Substitutions in a nanobody against a DUF3297 family protein

The target was a DUF3297 family protein from Undibacterium luofuense: MNAPTRPPIPDQLSIDPKSPHFNAAVLEHDIGIRINGKQRNDVEEFCISEGWIKVAAGRARDRYGRAMLVKIKGTVEAFYLDESAA

The starting nanobody, numbered sequentially and not by an antibody scheme, was: QVQLQESGGGLVQAGGSLRLSCAASGGDVLFRHMAWFRQAPGKAREFAAGIGANGRRTDYEDSVKGRFTISRDNAKNTMYLQMNSLKPEDTAVYYCAADASITPIPLGQEDNYDYWGKGTQVTVSS

All structures were computed, and every verdict on binding came from a prediction of the interface, not a measurement.

Round 1 made N54S in the binder's CDR2, and the result was a predicted loss. N54 had only grazed target E28, and the shorter serine variant could not be placed on the target with confidence. So marginal a contact did not explain the loss. The starting design remained the parent sequence.

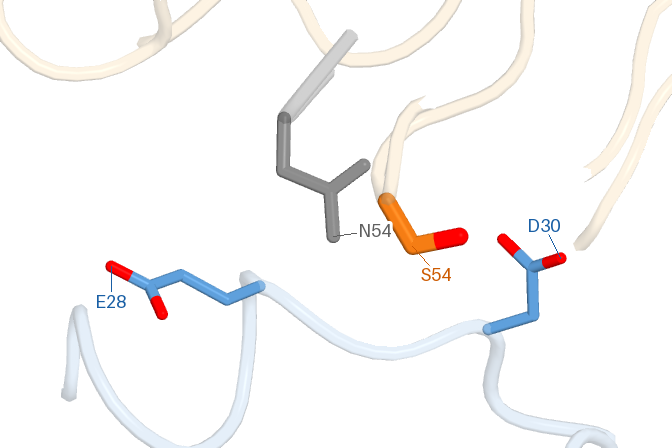
N54S near target E28 and D30, with the old side chain gray, the new one orange and target residues blue. Throughout, dashed lines are the polar contacts of just the one model drawn; the discussion ignores those that don't recur across predictions.

Round 2 made L30Y in CDR1, which was predicted to stabilize the complex. Leucine had rested against target I15 alone, whereas tyrosine also reached P17, F22 and L27. The broad aromatic ring probably covered this nonpolar patch more fully. Nearby, binder R32 gained a salt bridge to target D30 and a hydrogen bond to the H29 backbone, and binder A100 met target I15. L30Y was carried forward.

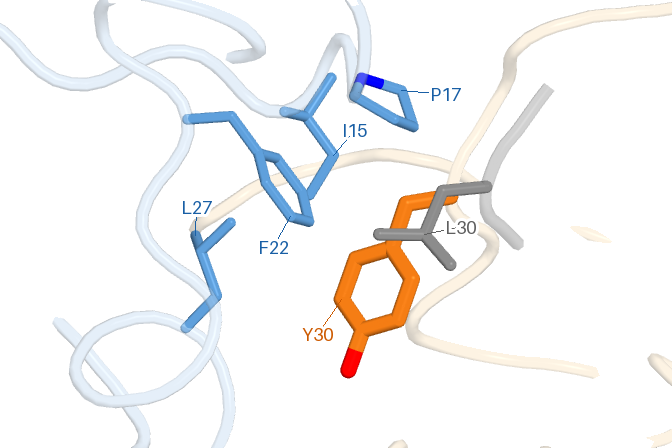
L30Y with target I15, P17, F22 and L27.

In round 3, T103Q in CDR3 was predicted to bind worse. Threonine had packed against target I33, N41 and V43 and hydrogen-bonded to the backbone of N41 and D42. The longer glutamine bonded to the backbone of target R40, N41 and V43 but left I33, and the contacts of binder I102 and Y115 shifted. The extra hydrogen bonding brought no apparent benefit, and the substitution was dropped.

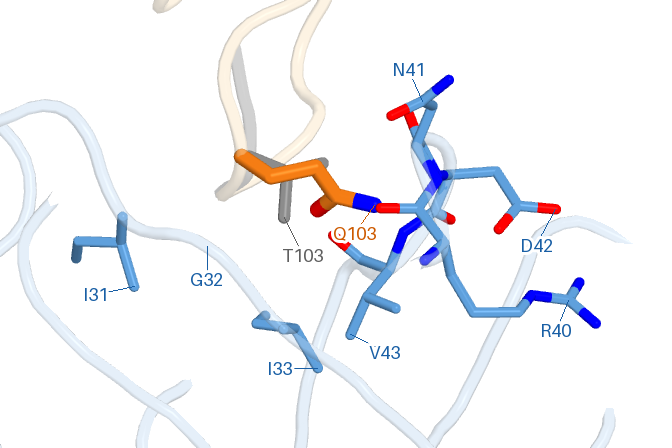
T103Q beside target I31 to I33 and R40 to V43.

Round 4 introduced A100K in CDR3, and the modelled interface deteriorated. Lysine kept alanine's contact with target I15 and added a salt bridge to E44, but binder Y115 lost its hydrogen bond to the backbone of target A67. Accommodating a long, charged side chain here may have cost more than the salt bridge returned. Alanine stayed.

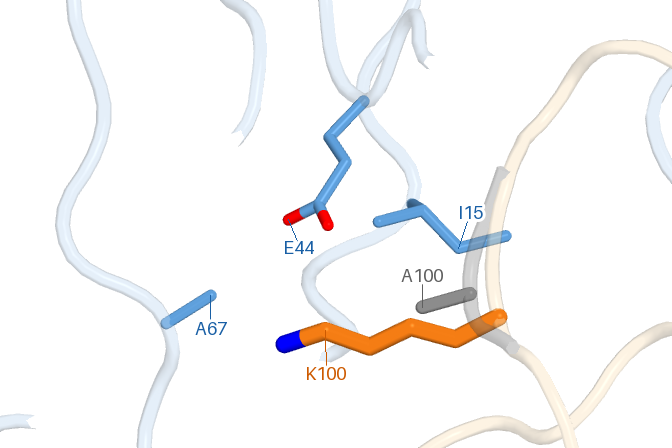
A100K with target I15, E44 and A67.

Round 5 combined N54Y with T103Q and gave a large predicted loss. There was no reliable model to show what became of the light touch of binder N54 on target E28, or the bonds from binder T103 to the target backbone. Changes at both positions had already fared poorly, but the blame here could not be divided. Neither was kept.

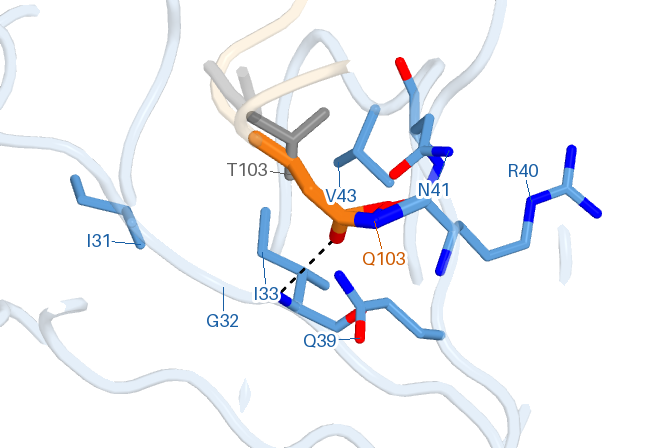
T103Q among target I31 to I33, Q39 to N41 and V43.

Round 6 paired I102V and I105V in CDR3, and the variant was predicted to bind far worse. Binder I102 had nestled among target L13, S14, I15, L27, I31, E44 and F46, with a main-chain hydrogen bond to V43, while binder I105 only skimmed target N41. Valine is one carbon smaller and may have underfilled the largely hydrophobic pocket around position 102. However, the substitutions were not separated and the variant's placement was uncertain. Both isoleucines stayed.

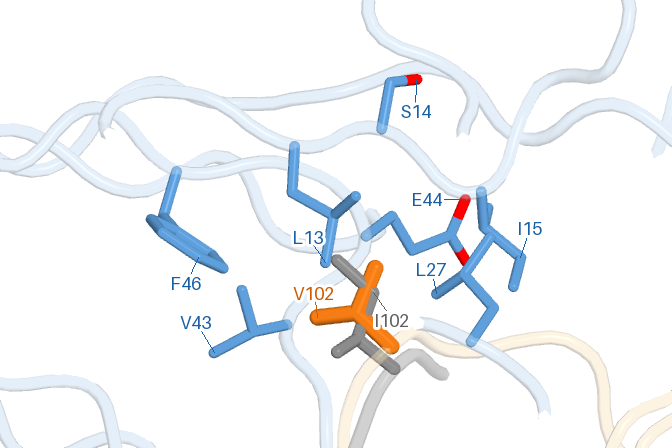
I102V with target L13, S14, I15, L27, V43, E44 and F46.

Round 7 made V29T and Y30F in CDR1, which together were predicted to destabilize the complex severely. Binder V29 had leaned on target R66, and binder Y30 had covered the patch around target F22. The pair added a hydroxyl at one position and removed one at the next. Without a trustworthy structure or either single variant, the loss could not be assigned, and both were discarded.

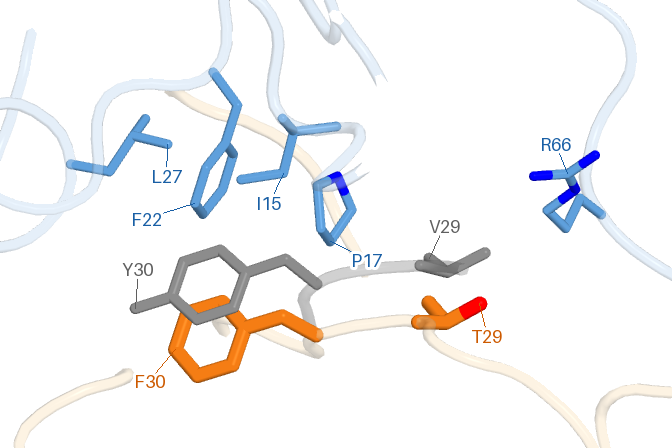
V29T and Y30F with target I15, P17, F22, L27 and R66.

With S101V in CDR3, in round 8, the modelled interface improved. Valine lay against target D42 just as serine had, so the differences were elsewhere. Binder V29, I102 and D114 gained packing against target G65, V43 and R61, respectively. D114 also escaped the like charge of target E44, though it lost a backbone hydrogen bond to R61, and binder A100 eased off target I15. The branched valine may have steadied the loop in a better position. S101V joined the parent sequence.

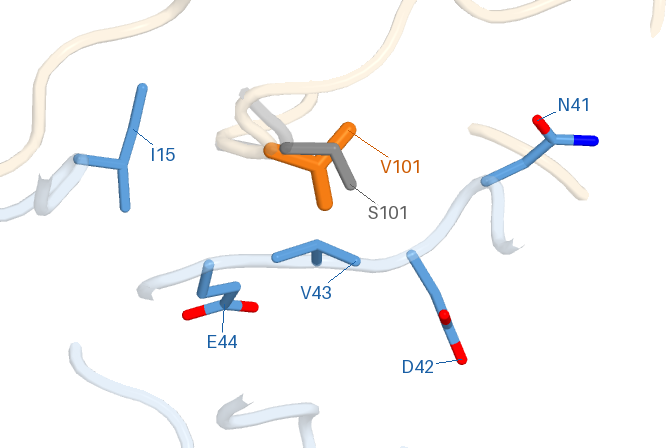
S101V with target I15 and N41 to E44.

Round 9 tested R32K in CDR1 and left predicted binding about the same. Lysine preserved the hydrogen bonds to the backbone of target L27 and H29, while giving up arginine's contact with I15 and salt bridge to D30. Those two interactions therefore seemed dispensable. The parent sequence was unchanged.

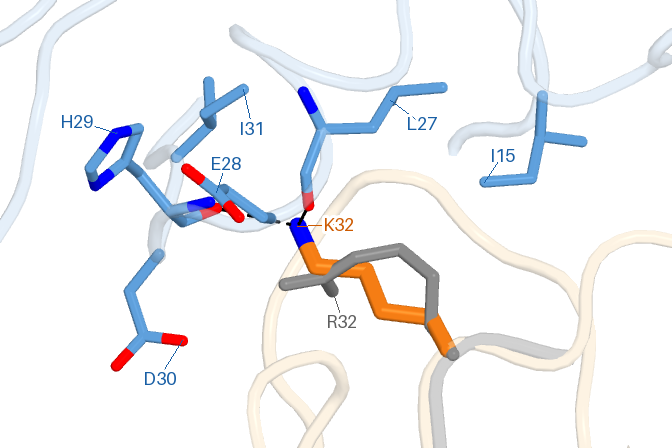
R32K with target I15 and L27 to I31.

Round 10 made A100S, with no appreciable predicted effect. Serine, like alanine in this parent sequence, made only glancing contact with target I15 and E44. A small polar side chain appeared acceptable here, but it was not adopted.

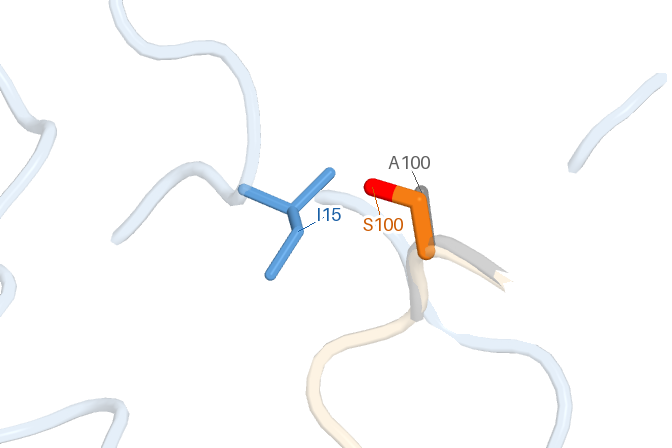
A100S beside target I15.

In round 11, A100S and T103Q together were predicted to bind about as well as the parent sequence. Serine again contributed little contact. Glutamine bonded to the backbone of target R40 and V43 and, unlike in round 3, stayed against I33. That retained packing may explain why it was tolerated, although the neighboring binder positions 100 and 101 also differed from that round. Neither substitution was kept.

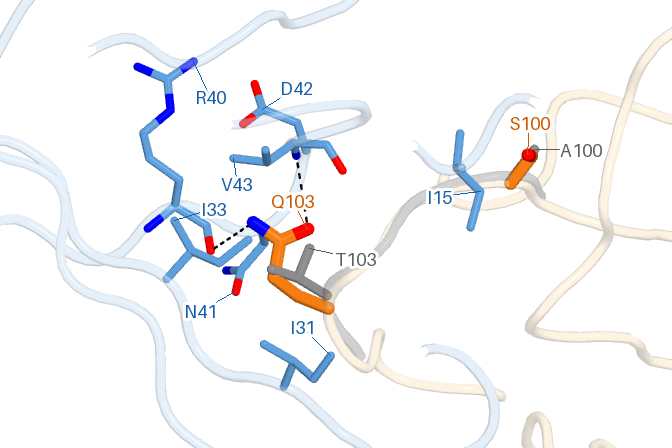
A100S and T103Q with target I15, I31, I33 and R40 to V43.

Round 12 introduced I102F, and the modelled interface deteriorated sharply. Isoleucine had filled the pocket lined by target L13, I15, L27, I31, V43 and F46, and the phenylalanine variant had no dependable binding geometry. The rigid ring was probably too bulky. Taken with round 6, this suggested that the pocket selected for shape as well as hydrophobicity. I102 was retained.

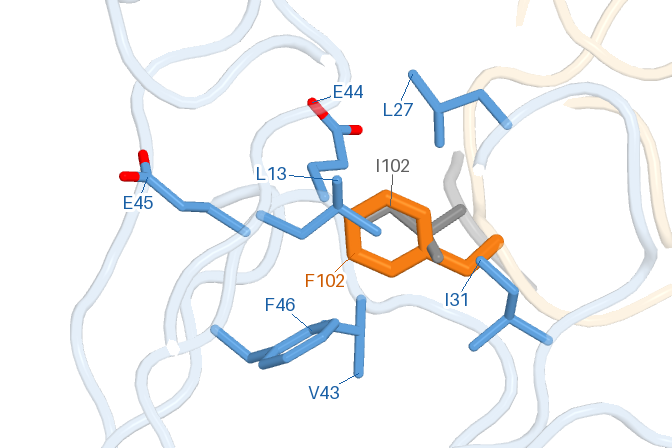
I102F with target L13, L27, I31 and V43 to F46.

Round 13 coupled I102F with Y115S in CDR3, for another large predicted loss. Binder Y115 had packed against and hydrogen-bonded to target R61 and G65, contacts that a short serine would struggle to keep. The variant could not be positioned reliably, and since I102F alone had already been very damaging, the effect of Y115S remained unknown. Both were dropped.

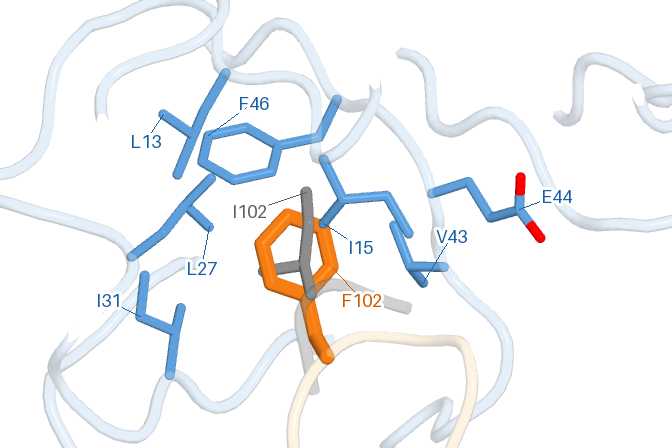
I102F among target L13, I15, L27, I31, V43, E44 and F46.

Round 14 made A100R, which was predicted to destabilize the complex. Arginine pressed against target I15 but brought its positive charge close to target R66. Binder D114 again approached target E44, and binder V29, I102 and D111 each lost a contact. With lysine also unfavorable and serine neutral, position 100 seemed to suit small residues over long cationic ones. Alanine was kept.

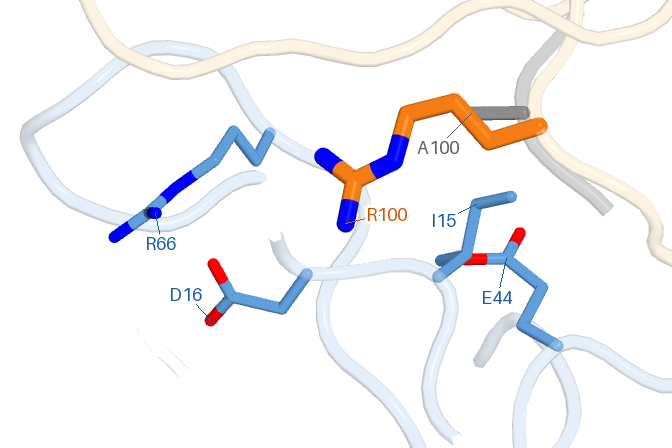
A100R with target I15, D16, E44 and R66.

Round 15 tested D114Y in CDR3, and the prediction was essentially level. Aspartate had formed salt bridges with target R59 and R61, whereas tyrosine packed against both and against target A56. Binder Y115 and V29 lost some packing. The ring's new contacts may have offset the missing charge pairs, and the parent sequence stood.

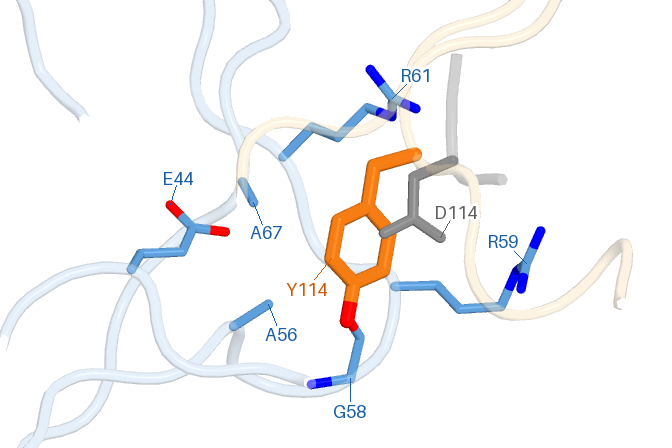
D114Y with target E44, A56, G58, R59, R61 and A67.

Round 16 combined R32K with P104R in CDR3 and gave a large predicted gain. Arginine kept proline's packing against target D30 and L81. It added a salt bridge to D30, a main-chain hydrogen bond with I31 and a hydrogen bond to the D82 backbone. Replacing proline frees a backbone NH, which may have allowed the pairing with I31. Binder K32 still held the backbone of target L27 and H29. Because R32K alone had been neutral, P104R was the likely source of the gain, though lysine may have helped by releasing target D30. Both entered the parent sequence.

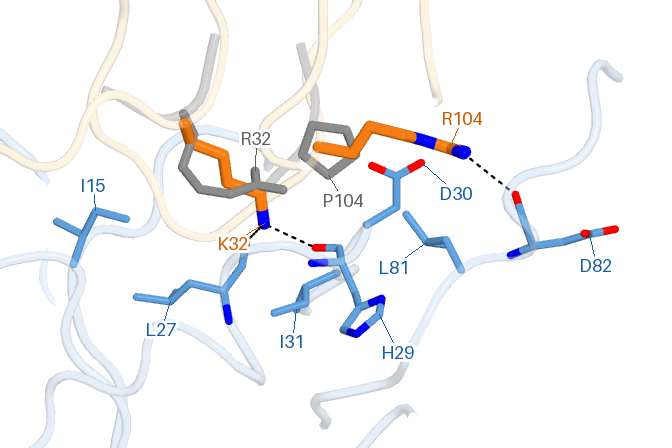
R32K and P104R with target I15, L27, H29 to I31, L81 and D82.

In round 17, D114R produced neither a predicted gain nor a loss. Reversing the charge removed the salt bridges to target R59 and R61, leaving arginine only brushing target A56, G58 and A67, while binder I102 regained contact with target I15. As in round 15, those bridges appeared to add little, perhaps because water competed for the charges. The substitution was not kept.

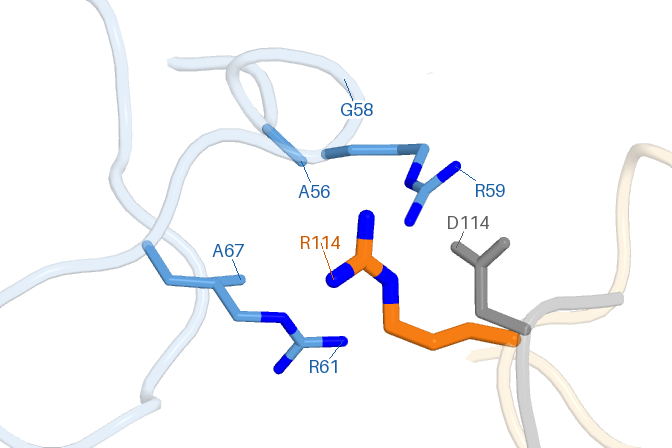
D114R with target A56, G58, R59, R61 and A67.

Round 18 made D111L in CDR3, and the modelled interface held steady. Aspartate had scarcely reached target R59, and leucine hydrogen-bonded to it through its own backbone. Such a bond needs no particular side chain, which fitted the neutral outcome. D111 stayed.

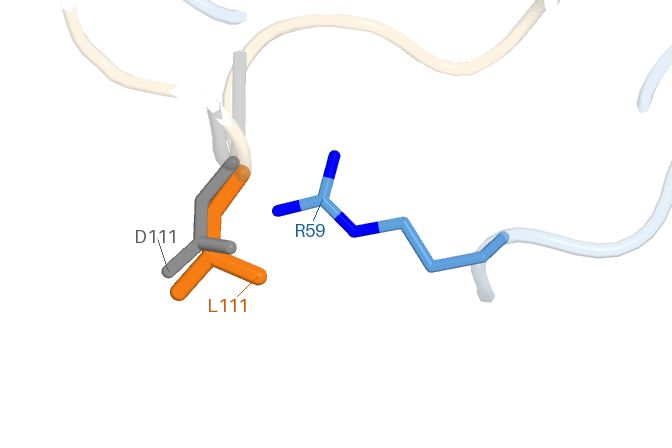
D111L beside target R59.

Round 19 paired T103F with Y115W, and predicted binding was about unchanged. Phenylalanine traded threonine's contacts with target I33 and N41 to V43 for packing against D30, I31 and L81. Tryptophan stayed against target R61 and G65 without tyrosine's hydrogen bonds. Among other shifts, binder R57 gained a salt bridge to target D30 and binder R56 lost one to target E83. These exchanges may have cancelled out, and neither substitution was adopted.

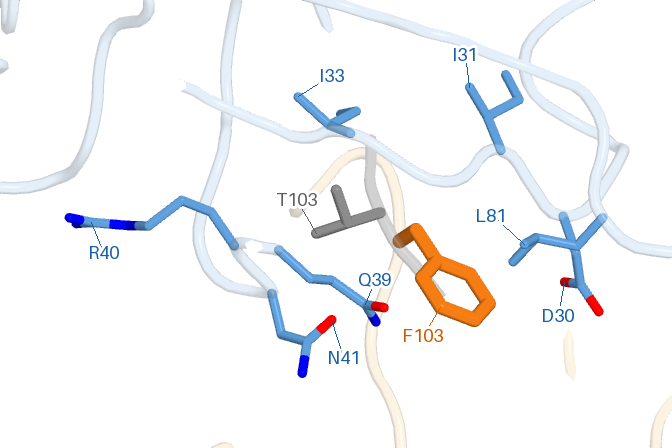
T103F with target D30, I31, I33, Q39 to N41 and L81.

The best design came from round 16, carried L30Y, R32K, S101V and P104R, and had a confidently modelled interface. It was predicted to bind far better than the start, and its sequence was: QVQLQESGGGLVQAGGSLRLSCAASGGDVYFKHMAWFRQAPGKAREFAAGIGANGRRTDYEDSVKGRFTISRDNAKNTMYLQMNSLKPEDTAVYYCAADAVITRIPLGQEDNYDYWGKGTQVTVSS

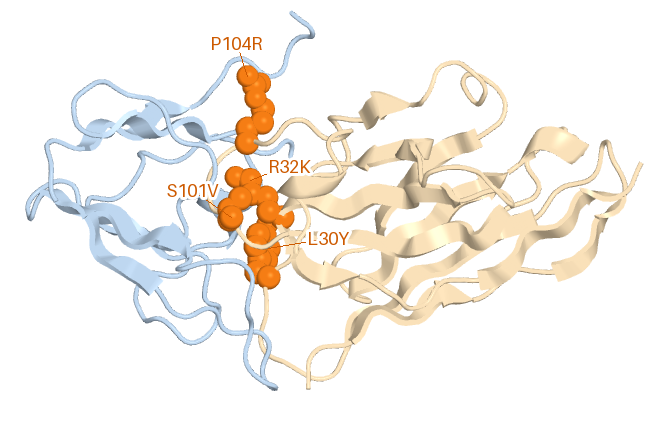
The whole final complex, with the target pale blue, the binder pale orange and side chains that differ from the start as orange spheres.

The predictions favored a binder built around CDR3 positions 101 to 104. That meant valine at 101, isoleucine at 102 in the pocket around target L13, L27, I31 and F46, and arginine at 104 to engage target D30 and the nearby backbone. In CDR1 they favored tyrosine at 30 across target I15, P17, F22 and L27, with lysine or arginine at 32 bonding to the target backbone, although only lysine was tried alongside R104. Binder T103 and Y115 made further contacts but could be replaced in some combinations, and positions 111 and 114 did not need their negative charge.

The predictions argued against changing the size of binder I102, placing a long cationic residue at 100, or making V29T and Y30F together. They also counselled caution at binder N54, for reasons the contacts left unclear. Salt bridges alone were a poor guide to predicted binding, and close nonpolar fit and main-chain pairing with the target appeared to matter more.